Designing an antibody against a phage connector protein, one trial at a time

The target is a phage gp6-like head-tail connector protein (the sequence may be one domain of it): MTRDDLLTLLQADLNLLMPDETRLAQLNHLLDSAVQFITREGVVLTSPYSVEDGQLIIMYAAYLFRKRATDEGMPRMLRWTLNNRIFGKKAGTENAT

The starting design is an antibody Fv, with heavy chain H: and light chain L: each numbered sequentially: VH: EVQLVESGGGLVQPGGSLRLSCAASGFTISSYTMSWVRQAPGKGLEWVSLITNLGGLIYYADSVKGRFTISRDNSKNTLYLQMNSLRAEDTAVYYCARDLGGWNPGDLSVWGQGTLVTVSS VL: DIQMTQSPSSLSASVGDRVTITCQASQDIDDDLNWYQQKPGKAPKLLIYDATNLHTGVPSRFSGSGSGTDFTFTISSLQPEDIATYYCQQPYLPTLTFGQGTKVEIK

Co-folded model of the target and the binder:
Amino acid sequence: MTRDDLLTLLQADLNLLMPDETRLAQLNHLLDSAVQFITREGVVLTSPYSVEDGQLIIMYAAYLFRKRATDEGMPRMLRWTLNNRIFGKKAGTENAT
Amino acid sequence: EVQLVESGGGLVQPGGSLRLSCAASGFTISSYTMSWVRQAPGKGLEWVSLITNLGGLIYYADSVKGRFTISRDNSKNTLYLQMNSLRAEDTAVYYCARDLGGWNPGDLSVWGQGTLVTVSS
Amino acid sequence: DIQMTQSPSSLSASVGDRVTITCQASQDIDDDLNWYQQKPGKAPKLLIYDATNLHTGVPSRFSGSGSGTDFTFTISSLQPEDIATYYCQQPYLPTLTFGQGTKVEIK
Repeated sequence: MTRDDLLTLLQADLNLLMPDETRLAQLNHLLDSAVQFITREGVVLTSPYSVEDGQLIIMYAAYLFRKRATDEGMPRMLRWTLNNRIFGKKAGTENAT
Repeated sequence: EVQLVESGGGLVQPGGSLRLSCAASGFTISSYTMSWVRQAPGKGLEWVSLITNLGGLIYYADSVKGRFTISRDNSKNTLYLQMNSLRAEDTAVYYCARDLGGWNPGDLSVWGQGTLVTVSS
Repeated sequence: DIQMTQSPSSLSASVGDRVTITCQASQDIDDDLNWYQQKPGKAPKLLIYDATNLHTGVPSRFSGSGSGTDFTFTISSLQPEDIATYYCQQPYLPTLTFGQGTKVEIK
């Protein structure tokens, strides 16, 4: 998945039709912020992104978008997916249940 | 009107295969995580599988892992369940379901009417 | 897997009675617990999400409480249309799990 793919799919996830240039710049900033936050937690992201990695980036960017309008906490899917990526390899043989 | 309609259920022999479809109307599935949930006759509900809106994350119940494949075609507004190596214990009504949105999957707010799958010799 | 145990498995009550159903999770699930109603021959219907929040259009006689491992579902005044099986459910990945159900009947 390319950066342009991520931008298009983020717009679809947020139900944003025909965003102007200012909105597109905001969405690009949120994608950059999402990648930075995810990699800062120790998750390896490699471009071009897999569909799985792209899904994670879009979930995080959508969370950042909604958080600006509300005090909404991190959604369950995002929290769980991050935890699995951060701890899954380290704990996979020890936490087999 | 928001609606989910399952199809493709029927009678099949053990070891056989069946493909279920779930057609959505009144909303676009491309914004939602979708699930399959089944209910054996006279029994409770059992979650089967889940797929995120992009198909980037897919989860299965242990009882079906390796035998069932969930997929979606967002251009046709349709969810699928491919069931292979069917067993008698797979006999159930199969429901498709949509979550509430917002990346909190499993809060299943919209359900179809179900389609009956019977696995019998 | 997180196991969900409902109690009782069935009950009979009169119209107007207060009905209480309990659900116990095998692990701490915070307030991430849902309640569903299933009438005979119908698909389930979401009533309550996140332990306490009524889904849109659900009558106020339905309520939920609890957190951690112990949860309660209450019908404050049972109505004839409330005849159904009620399920609790935890929505944590990788395995969403339902309780075994509680069948509610009118005496």

All the structures and binding effects described here were computed; none has been measured.

1. Trial 1 combined H:G56S in CDR-H2, H:W103M in CDR-H3 and L:L93T in CDR-L3. The triple substitution scored far above the starting design and became the baseline. H:G56 had made a backbone hydrogen bond to the target's Q55, while H:S56 only grazed E52. H:M103 still packed on M59, P75 and M77, without the tryptophan's contact with D13. L:T93 lost the leucine's packing on M77 and kept a slight contact with W80. The whole binder also shifted, bringing H:L50 and H:T52 onto W80. The new placement may matter more than any single side chain, but the three substitutions cannot be separated.

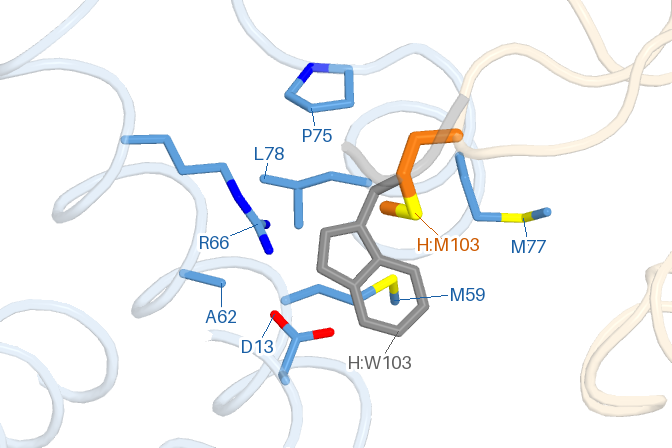
H:W103M near the target's D13, M59, P75 and M77, with the old side chain in gray, the new one in orange and target residues in blue. Only one of the repeated predictions is pictured each time, with dashes for its possible hydrogen bonds; the text goes by what most predictions agree on, which may be fewer bonds.

2. Trial 2 tested L:P94Y in CDR-L3. It was predicted to bind more weakly than the baseline, so proline stayed. L:P94 packed on the target's W80. The tyrosine did too, and it also reached N84, where H:Y59 gained a contact as well. The contacts therefore do not explain the drop; more of them did not mean a better prediction.

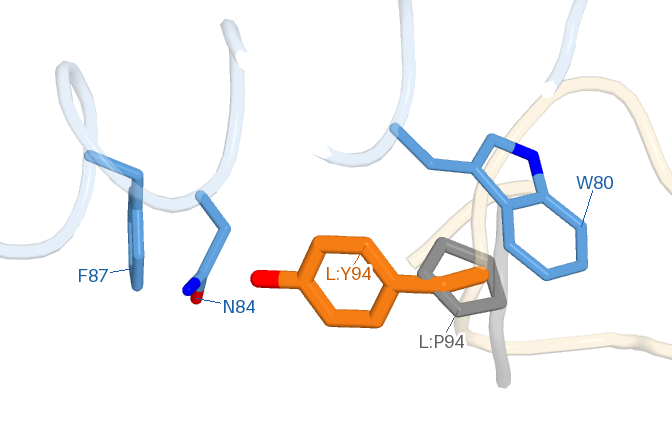
L:P94Y beside the target's W80 and N84.

3. Trial 3 made the substitution L:P91V, also in CDR-L3. It was predicted to be neutral, and the baseline was kept. Both side chains packed on the target's R76. The backbone hydrogen bond from this position moved from W80 to R76. One small apolar residue replaced another, which probably explains why so little changed.

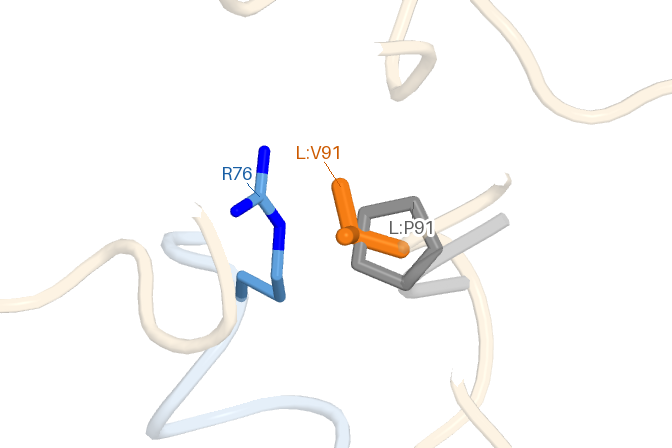
L:P91V against the target's R76.

4. Trial 4 paired H:L54I in CDR-H2 with L:N53T in CDR-L2. Together they scored level with the baseline, and neither was carried forward. H:L54 had only a slight contact with the target's Q55, whereas H:I54 packed on Q55, M59 and M77. L:53 had no steady contact with the target before or after. Why the added packing at H:54 brought no predicted gain is not clear from the contacts.

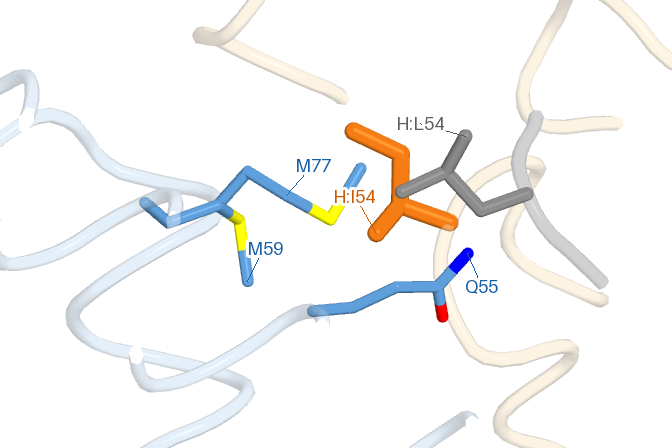
H:L54I near the target's Q55, M59 and M77.

5. Trial 5 joined H:I58Y in CDR-H2 to H:P105F in CDR-H3. The pair was predicted to be strongly deleterious, and the baseline stood. H:I58 had no steady contact with the target. H:P105 was well buried, packing on the target's R76, M77 and W80 and making a backbone hydrogen bond to R76. With both substitutions, the model could no longer place the binder with confidence. A bulky ring at H:105 may not fit where the compact proline sat, though H:I58Y could share the blame.

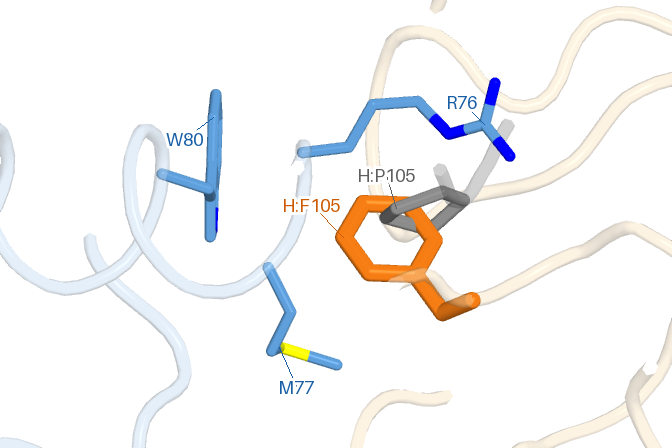
H:P105F at the target's R76, M77 and W80.

6. Trial 6 put H:I58K in CDR-H2 together with H:N104E in CDR-H3. Predicted affinity was about the same, and the baseline did not change. H:K58 made only a slight contact with the target's T97. H:E104 kept the asparagine's packing on R76, its backbone hydrogen bond to R76 and its side-chain hydrogen bond to the R76 backbone, and it added a salt bridge to R76. That arginine already faces other acidic residues on the binder, so one more negative charge may add little.

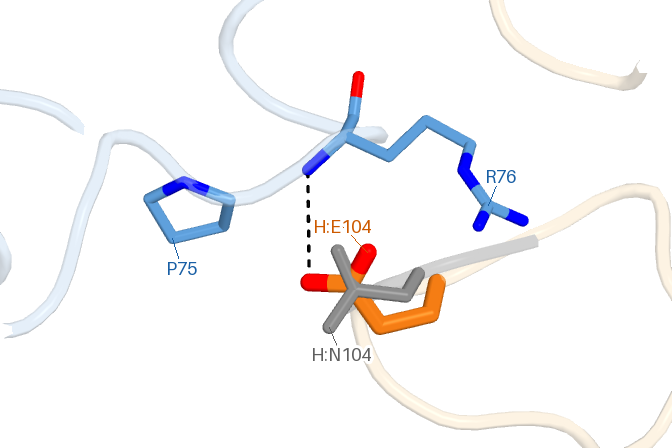
H:N104E beside the target's P75 and R76.

7. Trial 7 combined H:I58Q in CDR-H2 with L:P94F in CDR-L3. The pair scored below the baseline and was dropped. H:Q58 touched the target's A96 and T97 only lightly. L:F94 kept the proline's packing on W80 and added N84, much as tyrosine had at this position. An aromatic ring may simply be too bulky at L:94, although here H:I58Q may have contributed to the loss.

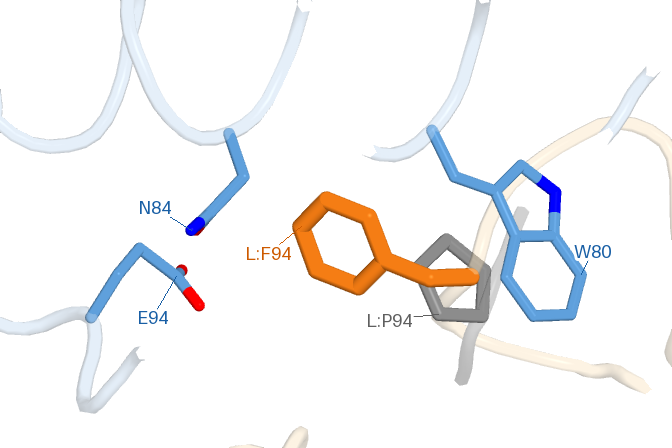
L:P94F beside the target's W80 and N84.

8. Trial 8 tested H:L57F in CDR-H2. The outcome was predicted to be neutral, so leucine remained in the baseline. H:L57 packed on the target's W80, T81 and N84. The phenylalanine packed on E52 and T81 instead, while H:Y59 picked up N84. The ring seems to have exchanged one set of contacts for another of similar worth.

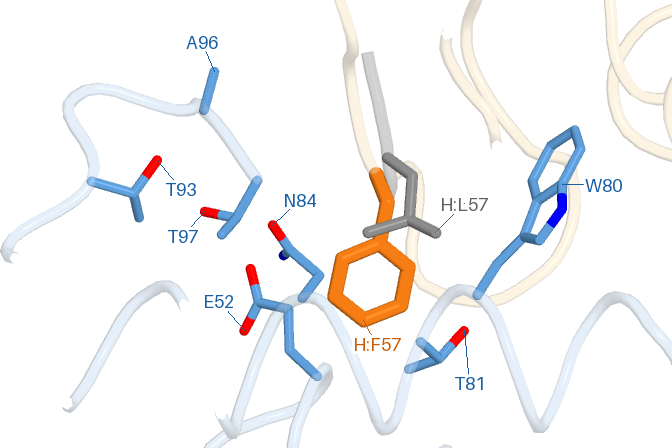
H:L57F among the target's E52, W80, T81 and N84.

9. Trial 9 placed two basic residues in CDR-H2, H:T52K and H:L54R. The double substitution was expected to hurt binding, and the baseline was retained. H:T52 had packed on the target's M77 and W80. H:K52 kept M77 and gained a hydrogen bond to T81, but lost W80. H:R54 gave up the leucine's slight contact with Q55, and H:L57 no longer packed on T81. Charged side chains probably suit the largely apolar surface of M77 and W80 poorly, but the trial does not show which substitution did the harm.

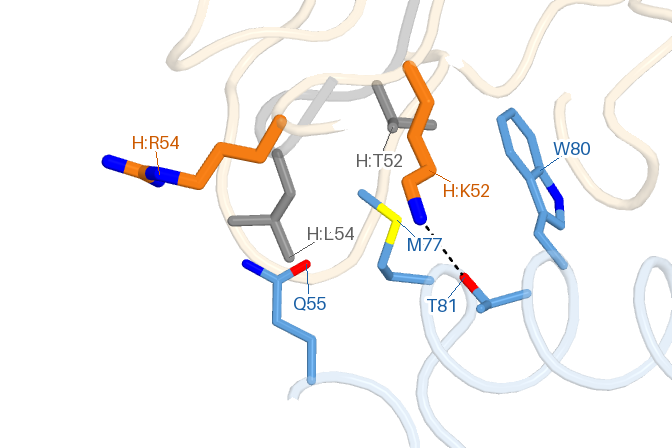
H:T52K and H:L54R near the target's Q55, M77, W80 and T81.

10. Trial 10 made one substitution in CDR-H2, H:S56F. Predicted affinity increased, and H:F56 joined the baseline. The serine had only a slight contact with the target's E52. The phenylalanine packed on both V51 and E52. Because nothing else was changed, the predicted gain belongs to this substitution, and it probably reflects the apolar surface that the ring buries.

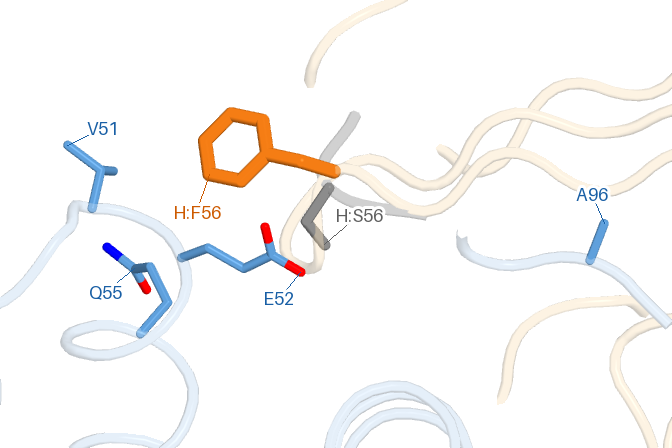
H:S56F against the target's V51 and E52.

11. Trial 11 changed two neighbours in CDR-H2, H:L57T and H:I58E. The result was on a par with the baseline, which was left as it was. H:T57 kept packing on the target's N84 but lost W80 and T81. H:E58 lost the isoleucine's slight contacts with E94, N95 and A96. Elsewhere, H:L54 gained packing on M77, and the side chain of H:Y59 exchanged a hydrogen bond to N84 for one to the W80 backbone. Such compensation may be why the smaller, more polar threonine cost nothing overall.

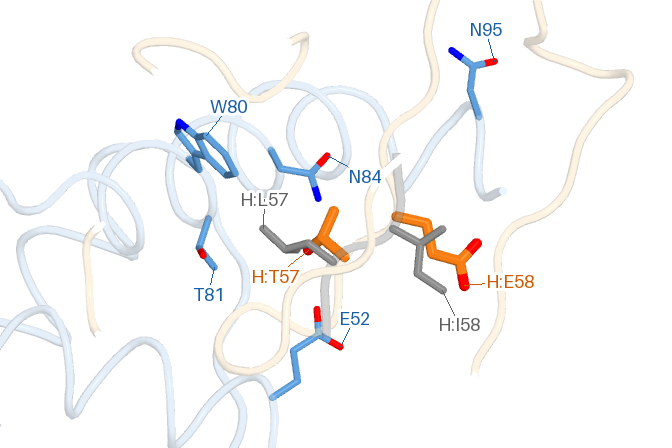
H:L57T and H:I58E near the target's W80, T81, N84 and N95.

12. Trial 12 tested H:L57F again, this time with H:F56 next to it in the baseline. It was predicted to weaken binding, and leucine stayed. The new ring packed on the target's T81 and N84 but not on W80. H:T52 also lost its packing on W80, and H:Y59 lost its hydrogen bond to N84. With H:S56 alongside, the same substitution had been neutral, so two adjacent phenylalanines may crowd this part of the loop.

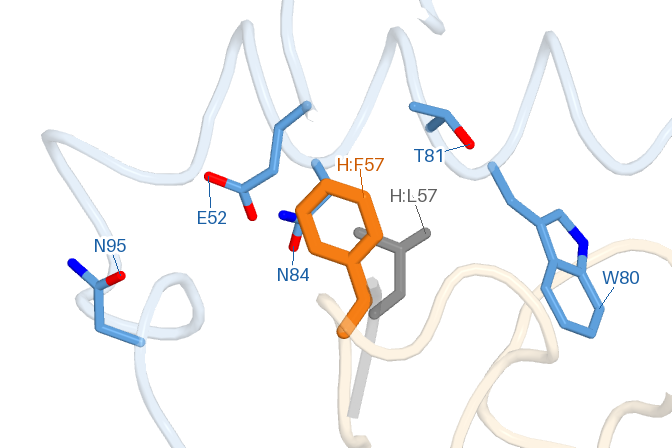
H:L57F, with H:F56 in the baseline, near the target's W80, T81 and N84.

13. Trial 13 joined H:F56N in CDR-H2 to H:G106F in CDR-H3. The prediction fell far below the baseline, and both were discarded. H:F56 had packed on the target's V51 and E52, and H:G106 had lightly touched R76 and W80. After the change, the model gave no reliable placement for the binder. Losing the ring at H:56 and adding bulk in place of glycine at H:106 are both plausible causes, and the trial cannot tell them apart.

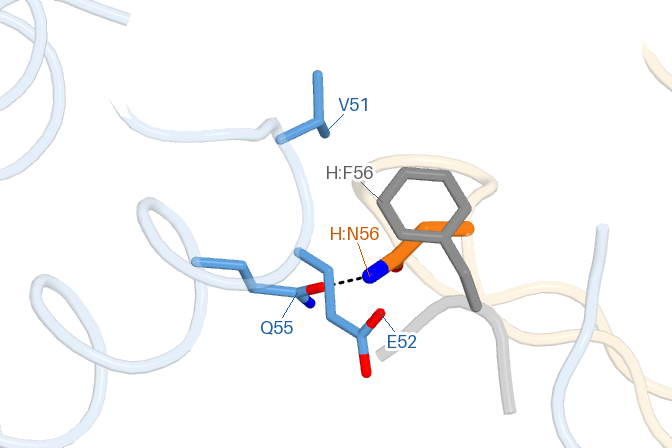
H:F56N at the target's V51, E52 and Q55.

14. Trial 14 paired L:D32Q in CDR-L1 with L:P94I in CDR-L3. Predicted binding hardly moved, and the baseline was kept. L:D32 had formed salt bridges with the target's R76 and R79. L:Q32 lost both but still packed on R76 and made a hydrogen bond to it. L:I94 packed on W80 just as the proline had. Glutamine's polar side chain may have made up for part of the lost charge pairing, but an effect from L:P94I could also be hidden in the total.

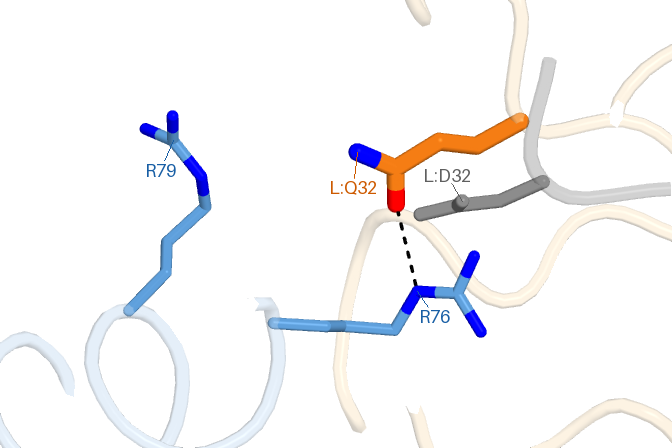
L:D32Q facing the target's R76 and R79.

15. Trial 15 tested L:Y92N in CDR-L3. It was predicted to make no real difference, and tyrosine stayed. The backbone at L:92 kept its hydrogen bonds to the target's R79 and W80, while the tyrosine's packing on R79 disappeared. A few contacts were lost elsewhere, including H:T52 on W80. The retained backbone bonds may matter more here than the tyrosine ring did.

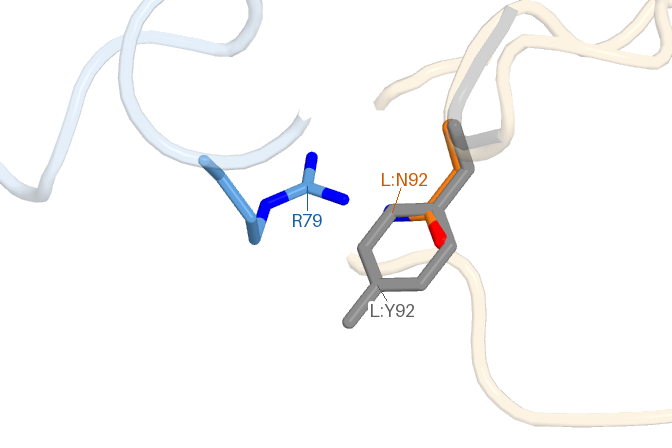
L:Y92N beside the target's R79.

16. Trial 16 combined H:T52I in CDR-H2 with L:T93V in CDR-L3. The pair was predicted to bind more tightly, and both substitutions entered the baseline. H:I52 packed on the target's M77 and W80, as the threonine had. L:V93 kept a slight contact with W80 and added one with R79. Each substitution replaced a hydroxyl group with a methyl group, and the more apolar side chains may suit the surface around M77 and W80. Their separate shares are unknown.

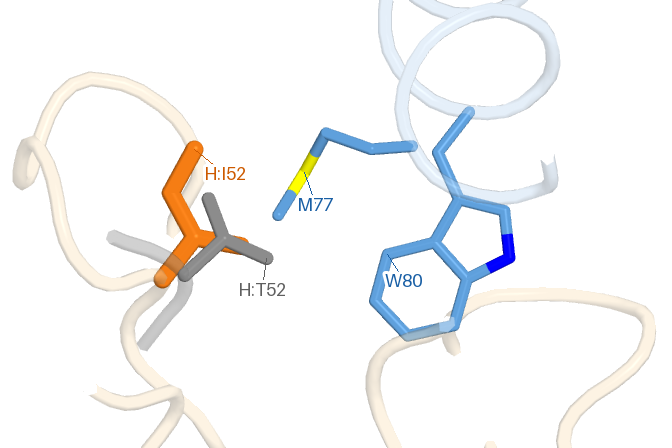
H:T52I over the target's M77 and W80.

17. Trial 17 brought together H:M103W in CDR-H3 and L:Y92E in CDR-L3. The combination was predicted to be beneficial, and both were carried forward. H:W103 kept the methionine's packing on the target's M59, P75 and M77, along with the backbone hydrogen bonds to R76 and M77, and added D13 and A62. L:E92 kept its backbone hydrogen bonds to R79 and W80 and formed a salt bridge with R79. Some packing on W80 was lost, from H:I52 and L:L96. The larger ring and the new charge pair could each account for the gain, and the trial does not separate them.

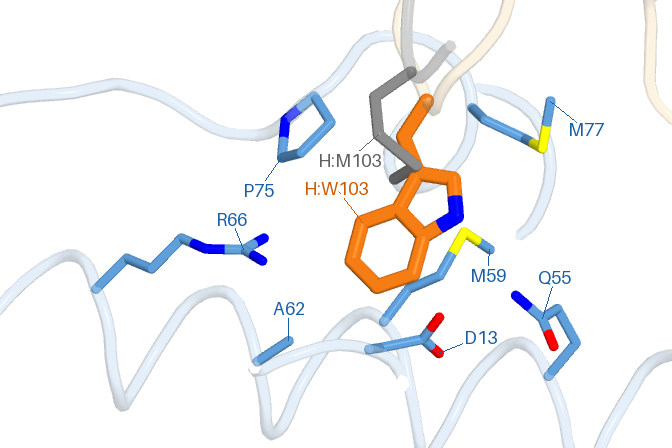
H:M103W among the target's D13, M59, A62, P75 and M77.

The design from Trial 17 was the best overall, with a predicted affinity far above that of the starting design. It differs from the start by H:T52I, H:G56F, L:Y92E and L:L93V, with H:W103 back to its original tryptophan: VH: EVQLVESGGGLVQPGGSLRLSCAASGFTISSYTMSWVRQAPGKGLEWVSLIINLGFLIYYADSVKGRFTISRDNSKNTLYLQMNSLRAEDTAVYYCARDLGGWNPGDLSVWGQGTLVTVSS VL: DIQMTQSPSSLSASVGDRVTITCQASQDIDDDLNWYQQKPGKAPKLLIYDATNLHTGVPSRFSGSGSGTDFTFTISSLQPEDIATYYCQQPEVPTLTFGQGTKVEIK

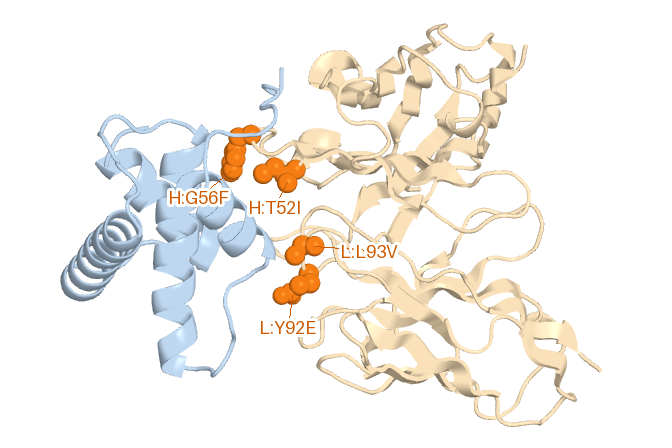
The whole final complex, with the target in pale blue, the binder in pale orange and the side chains that differ from the start as orange spheres.

What this target wants from a binder

The predictions favor a binder that surrounds the target's R76 with acidic and polar groups and covers the nearby apolar surface. In the final model, H:D107, L:D32 and L:D50 form salt bridges with R76, and H:N104 holds it through hydrogen bonds. H:D107 and L:D50 were never varied, and L:D32Q was neutral alongside another substitution, so no single acid is shown to be essential. An extra one at H:104 brought no predicted gain. At L:92 the backbone hydrogen bonds persisted throughout; asparagine was neutral, and glutamate, facing R79, appeared in a favorable pair.

The clearest single lesson is at H:56, where a large aromatic ring over V51 and E52 is favored over serine. At H:52 an apolar, medium-sized side chain looks better than lysine, though both were tested in pairs. H:57 is best left as leucine when H:56 is phenylalanine. At H:103 both methionine and tryptophan arrived in improved combinations, so the predictions support a large apolar residue there without settling which.

The predictions advise against aromatic rings at L:94, where proline does well and isoleucine looked tolerable. They also urge caution with bulk at H:105 and H:106, since both phenylalanine trials there failed badly, each with a second substitution present. H:58 offers little: its contacts were slight at best, and no substitution there came with a predicted gain.